Designing a minibinder for a CBS domain-containing protein

How can one small protein cover a long stretch of hydrophobic side chains while accommodating the charges scattered among them? That is the problem at this site on a CBS domain-containing protein from Chloroflexota, where leucine, isoleucine and methionine lie beside lysine, arginine and glutamate.

Target sequence: MATVKELLEEKGYDVWTVSPEMTLREALKLMAEKHIGAVPVLENGQVVGIFSERDFARHAVEFSECLDLEVPVRQLMTHPVYYVNLEQTVDECMAVMTAKKLRHLPVIQEGKLIGLISIGDVVKHILADKQNTIELLEHFLWVNLI

Starting binder, 90 residues: MSKKKKKKKKRKKKIAKKLKKFAKEELLEDIDLVLKAFAFALSDDDDDSGGSVSDADKHDLKQNLELAKSYKKKIKKLQKKIKKIIKAEA

Co-folded model of the target and the binder:
């Protein structure tokens, strides 16, 4: 079965991170410049949270009259962090993401952040795999059973 | 019917039953999970922890959602064909 390692080889290993003390303004500017919707929050080499555009949007709706972009990411980030390693399967990632309502999973191997996978990456990969299987089954039925 | 034809018919039925199970368990169930994952990925559900998808990614996801729906239709058509093979060999 396809693994997280294979998914990252297709997607790439590049991952942008922020510190917990980085302001919302700085984090959102980085995310806009890099065209990304979420960033892992790294403290002393460890992933302590994930900050997302949805975290900001939730904050903005809740505190619309008192919105302060100078607060640190730590105050809004999602924690604790669910993560996966390189050996886990893409199907396991989809199961965790849907069960826990997560759109991103950090990939951590031997205590180090290796990459970040999204629900979009996972479903795209699985769909491509199922397309191939459907085509093989159609051919097999036509040649061997019909 | 000759002995060779009976053996071939019985083998076809065995293979068709295995393929019926495969299409349900390995294809249809997985496609249904993918459809649920697409619905989650495109939703504005506030229970989300871990971010949103960009506008470009949303377009790509919508195209893949329609493709997943078409694959579900194909799998159901294949299931019908397999069921007909099983019944015809009864």

The binder has two helices joined by a loop. Helix 1 runs along the target from L145 to M94 and R103, helix 2 follows target residues K124 to L145, and the loop meets the target's S52, E53 and R54. All structures and outcomes here are predictions, with no measurement behind them. Each step makes changes to the current lead, the best binder so far, and is compared with it.

1. What does A23F/G51D do? The predicted effect is negative, and the starting design stays. Binder A23 in helix 1 only grazes target L137, while G51 in the loop makes a backbone hydrogen bond to target S52. Larger side chains may fit poorly here, but the variant cannot be placed reliably, so the cause is uncertain.

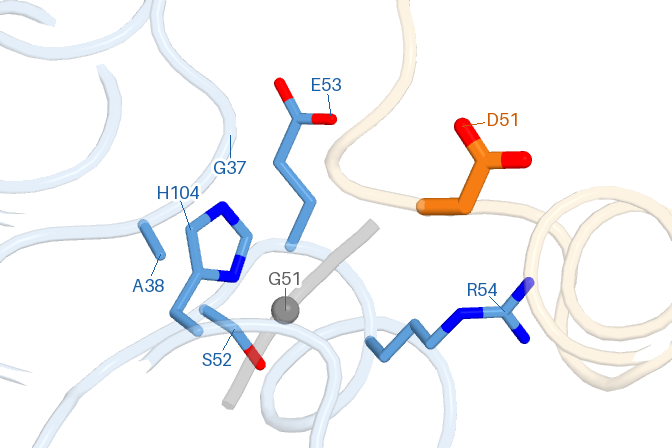
G51D laid onto the earlier pose, with the old residue gray, the new one orange, and target G37, A38, S52, E53, R54 and H104 blue. These views use one predicted model apiece and draw its polar contacts as dashes; the text goes by what most predictions agree on, which may be fewer bonds.

2. How does K12L/D48S/N64Y fare? Predicted affinity is about the same, and the changes are dropped. Binder position 12 moves from target L145 to N144, and loop position 48 leaves target R54. In helix 2, Y64 keeps target L127 and adds K124, but binder D60 loses its salt bridge to that lysine. Gains and losses may cancel.

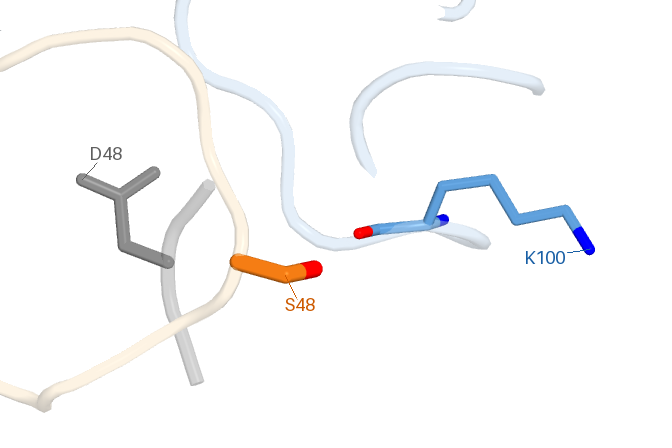
D48S near target K100, with the old binder laid onto the new pose.

3. What follows from A16V/D44G/G51R? Predicted affinity falls sharply, so the current lead stands. Binder A16 has no steady partner, and D44 only brushes target R54 and R103. No dependable complex emerges for the variant. As in step 1, binder G51 is replaced, which hints that the loop benefits from glycine's flexibility there.

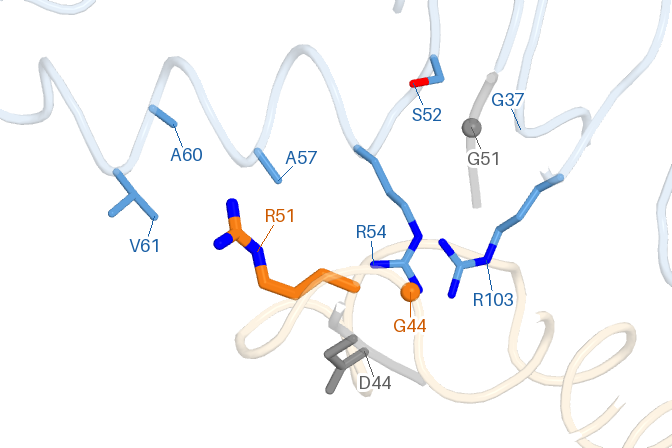
G51R/D44G laid onto the earlier pose, near target S52, R54, A57 and R103.

4. What about F40Y/S52K? The predicted effect is roughly neutral, and neither change is kept. Late in helix 1, binder F40 lies against target K101, L102 and R103. Y40 stays in that area, reaching target I119 and hydrogen bonding to the K101 backbone instead of R103. Binder position 52 loses its hydrogen bond to target E53. Either aromatic ring seems acceptable at position 40.

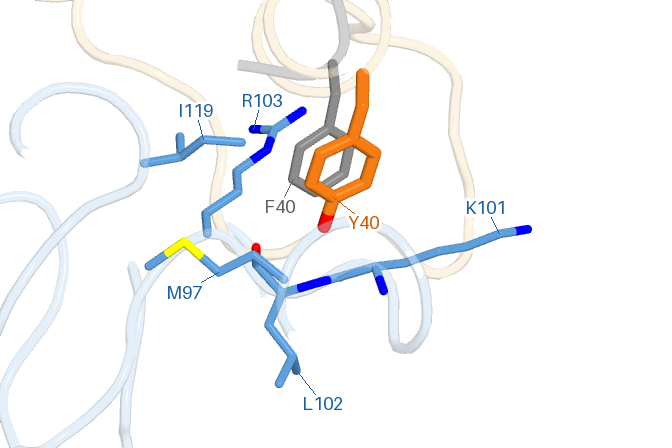
F40Y among target M97, K101, L102, R103 and I119.

5. What happens with D48A/N64D/K74R? It is predicted to stabilize the complex and becomes the current lead. In helix 2, binder R74 keeps the lysine's contact with target I134 and adds a salt bridge to E138, while D64 still rests on target L127. The new ion pair plausibly outweighs the loss of contacts from binder positions 48, 52 and 60 to target R54, E53 and K124, respectively, though it is not tested alone.

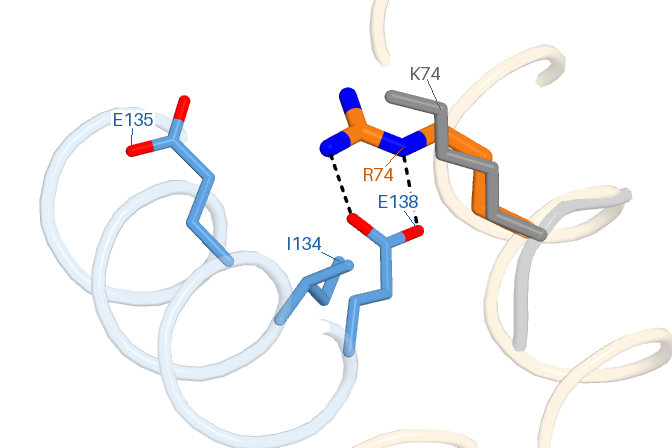
K74R beside target I134, E135 and E138.

6. How does R74N/I75F/K81I compare? The predicted effect is strongly negative, and the set is discarded. Binder R74 and I75 both cover target I134, and K81 skims target I146. Asparagine cannot form the salt bridge to target E138, and phenylalanine may crowd the helices, but there is no trustworthy pose to confirm either explanation.

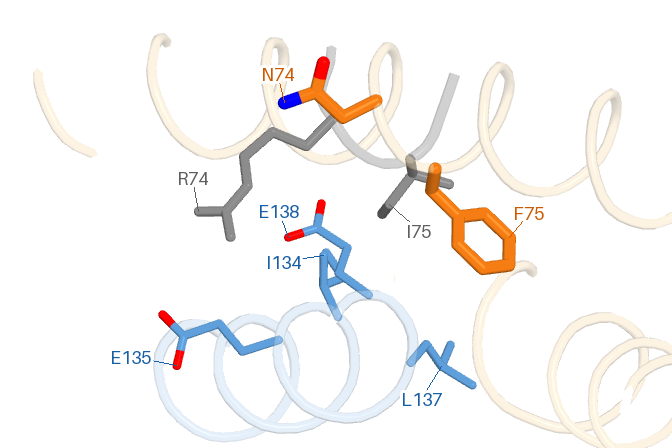
R74N/I75F with target I134, E135, L137 and E138.

7. What comes of S43A/R74W? Predicted affinity falls steeply, leaving the current lead in place. Binder S43 in the loop makes backbone hydrogen bonds to target R54 and R103. Alanine could in principle keep these, whereas tryptophan lacks the charge that pairs R74 with target E138. That points to position 74, though the variant's placement is unresolved.

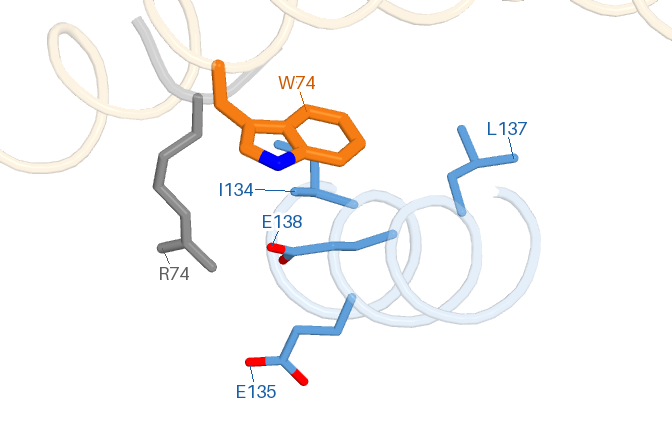
R74W with target I134, E135, L137 and E138.

8. What is the effect of A41W/D44S/L78W? It is predicted to destabilize the complex and is not adopted. Binder W41 reaches target G120 but loses alanine's backbone hydrogen bond to R103. S44 trades a salt bridge with target R54 for a hydrogen bond to R103. In helix 2, W78 gains target L141 and I146 but leaves L137. Binder I31, V34 and F38 also lose contacts, suggesting that the bulky rings disturb the seating of helix 1.

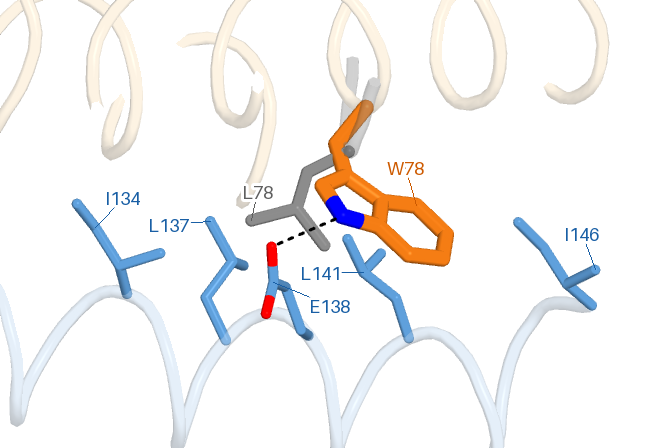
L78W among target I134, L137, E138, L141 and I146.

9. And D64L/L78H/K81V? The predicted effect is strongly negative, so the current lead holds. All three changes lie in helix 2, where binder D64 touches target L127, L78 covers target L137 and E138, and K81 is peripheral. Polar histidine may suit that surface less than leucine does, but the model gives no reliable arrangement to inspect.

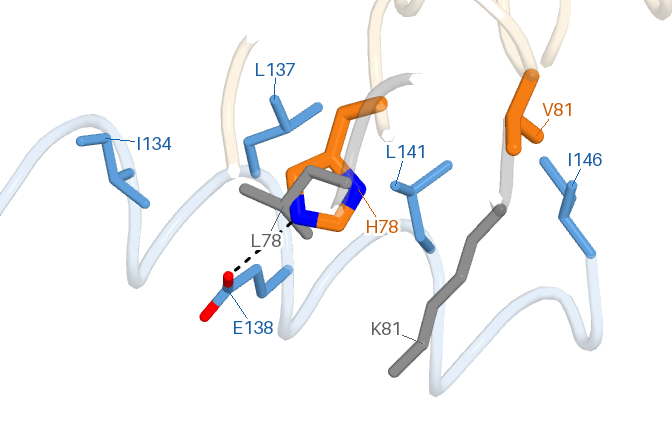
L78H/K81V near target I134, L137, E138, L141 and I146.

10. What does F38I/K81I do? Predicted affinity rises greatly, making this the current lead. In helix 1, the smaller I38 keeps target V123 and releases L127. In helix 2, I81 lies against target L141, where lysine had only grazed I146. Binder D45 and S52 gain hydrogen bonds to target R54 and E53, and binder D64 reaches target V123. Closer hydrophobic fit is a plausible reason, though the credit cannot be divided between the changes.

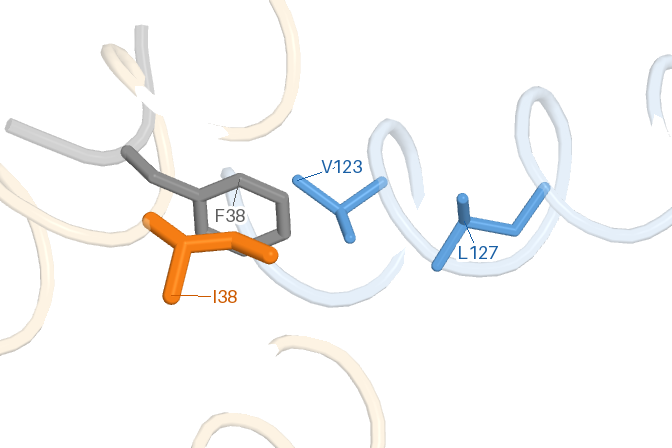
F38I beside target V123 and L127.

11. How does I38M/S43D/D44W turn out? It is predicted to destabilize the complex severely and is set aside. Binder M38 still meets target V123, and W44 now lies against target R54 and R103. However, D43 loses serine's hydrogen bonds to target R103, other loop hydrogen bonds disappear, and the binder shifts, bringing its D57 near the like charge of target E53. The added packing apparently cannot make up for this.

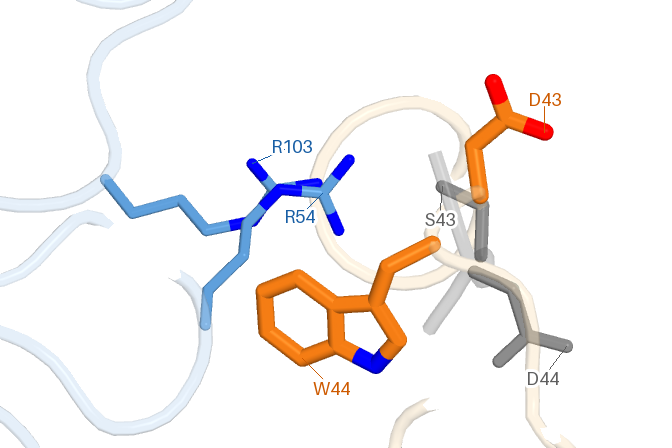
D44W/S43D with target R54 and R103.

12. What results from L33K/G50N/Y71L? The predicted effect is positive, and this becomes the current lead. Binder G50 had a backbone hydrogen bond to target S52. N50 instead nestles against target I50 and L102 and hydrogen bonds with H104, including backbone to backbone, which may anchor the loop to that strand. In helix 2, L71 keeps target Q131 and I134 but gives up the Q131 hydrogen bond and L127, which binder L67 and A68 now cover. Binder position 33 remains marginal.

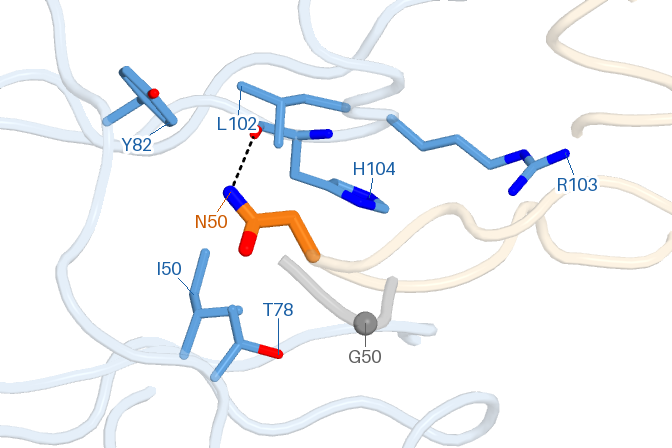
G50N near target I50, L102, R103 and H104, with the old binder laid onto the new pose.

13. What about I15W/A41Y/L78Y? Predicted affinity falls, and the changes are dropped. Binder W15 keeps target F140, while Y78 swaps target L137 for L141. Y41 adds hydrogen bonds to the target backbone at M97 and L102, but the binder moves and its F40 loses target L102 and R103. Despite new loop salt bridges to that arginine, large rings at positions 41 and 78 again appear costly together.

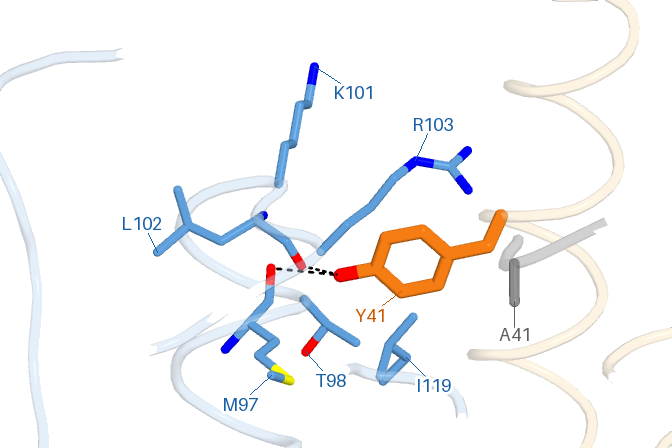
A41Y among target M97, T98, K101, L102, R103 and I119.

14. How does D30Y/I38T fare? The predicted effect is negative, so the current lead remains. In helix 1, Y30 replaces a like-charge approach to target D91 with a hydrogen bond, but forfeits the salt bridge to K130. T38 sets a polar hydroxyl near target V123, and binder V34 loses target V123 and I126. Either the missing ion pair or the poorer hydrophobic cover could be responsible.

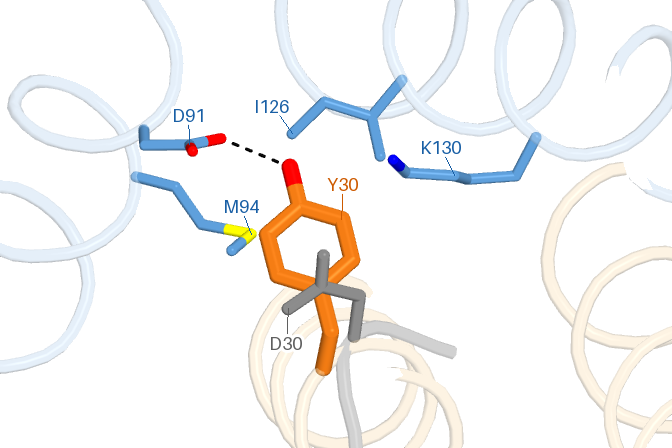
D30Y with target D91, M94, I126 and K130.

15. What happens with L61S/R74Y? Predicted affinity falls a long way, and neither change is kept. Binder L61 in helix 2 hardly reaches target G120, whereas R74 pairs with target E138. Losing that charge is again a candidate cause, although serine might also weaken the helix. The variant has no well-defined pose to settle the matter.

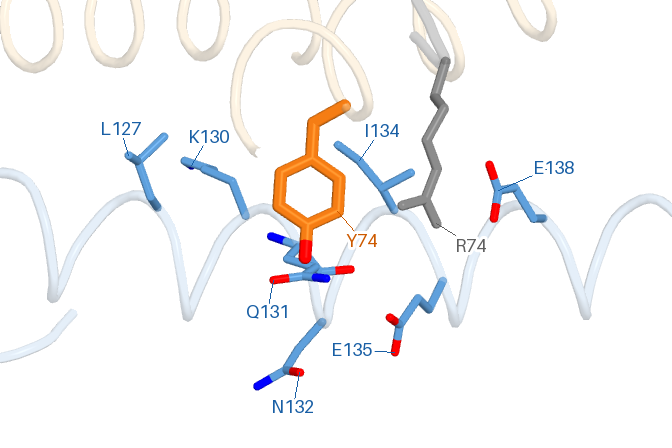
R74Y laid onto the earlier pose, near target Q131, I134, E135 and E138.

16. What follows from R74Y/I81L/I85D? It is predicted to destabilize the complex greatly and is not carried forward. Binder Y74 still touches target I134, but offers E138 a hydrogen bond in place of a salt bridge. L81 and D85 lose the isoleucines' contacts with target I146 and L145. The end of helix 2 seems to let go, perhaps because aspartate suits this hydrophobic patch poorly.

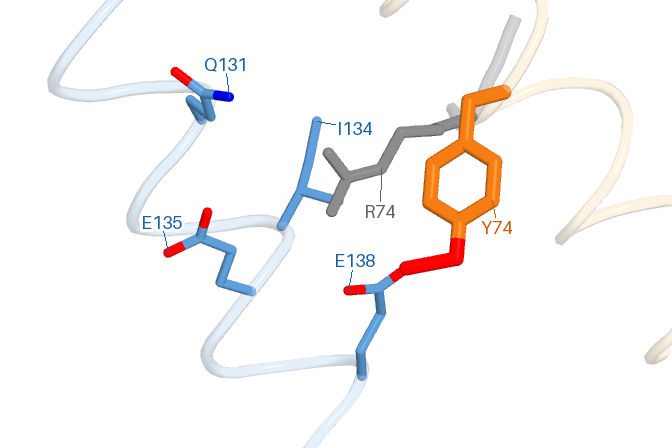
R74Y beside target Q131, I134, E135 and E138.

The best design overall comes from step 12 and carries L33K/F38I/D48A/G50N/N64D/Y71L/K74R/K81I. Its predicted affinity is far above that of the start, and its interface is modelled with confidence.

Final sequence: MSKKKKKKKKRKKKIAKKLKKFAKEELLEDIDKVLKAIAFALSDDDDASNGSVSDADKHDLKQDLELAKSLKKRIKKLQKIIKKIIKAEA

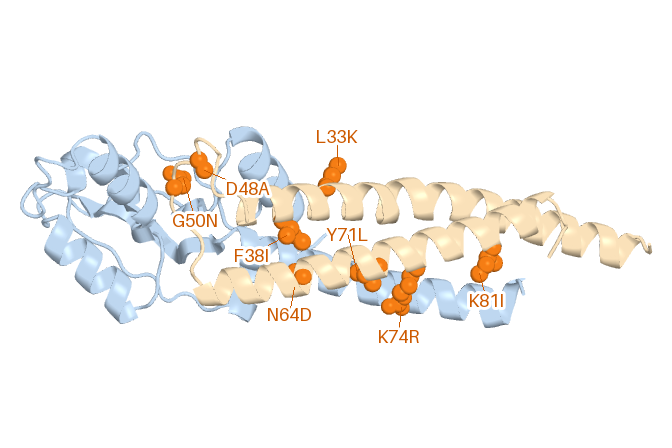
The final complex, with the target pale blue, the binder pale orange and side chains that differ from the start as orange spheres.

The predictions favor a long hydrophobic face with matched charges along it, although grouped changes make each positional preference an inference. On binder helix 1, I15 and L19 cover target F140, V34 and I38 cover target V123, and phenylalanine or tyrosine at 40 lies against target K101 and R103. Binder helix 2 supplies aliphatic side chains at 67, 71, 75, 78, 81, 82 and 85 for the target stretch from L127 to I146. Binder D30, D46, D64 and R74 pair with target K130, R54, K124 and E138, respectively. In the loop, the favored design has S43 and N50 hydrogen bonding to target R103 and H104, and retains G51.

The predictions disfavor designs that remove the positive charge at binder position 74, replace G51, put large aromatics at both 41 and 78, or bring polar side chains to 38, 78 or 85. Against this target, extra contacts from a bulky residue seem worth less than preserving the fit of its neighbours.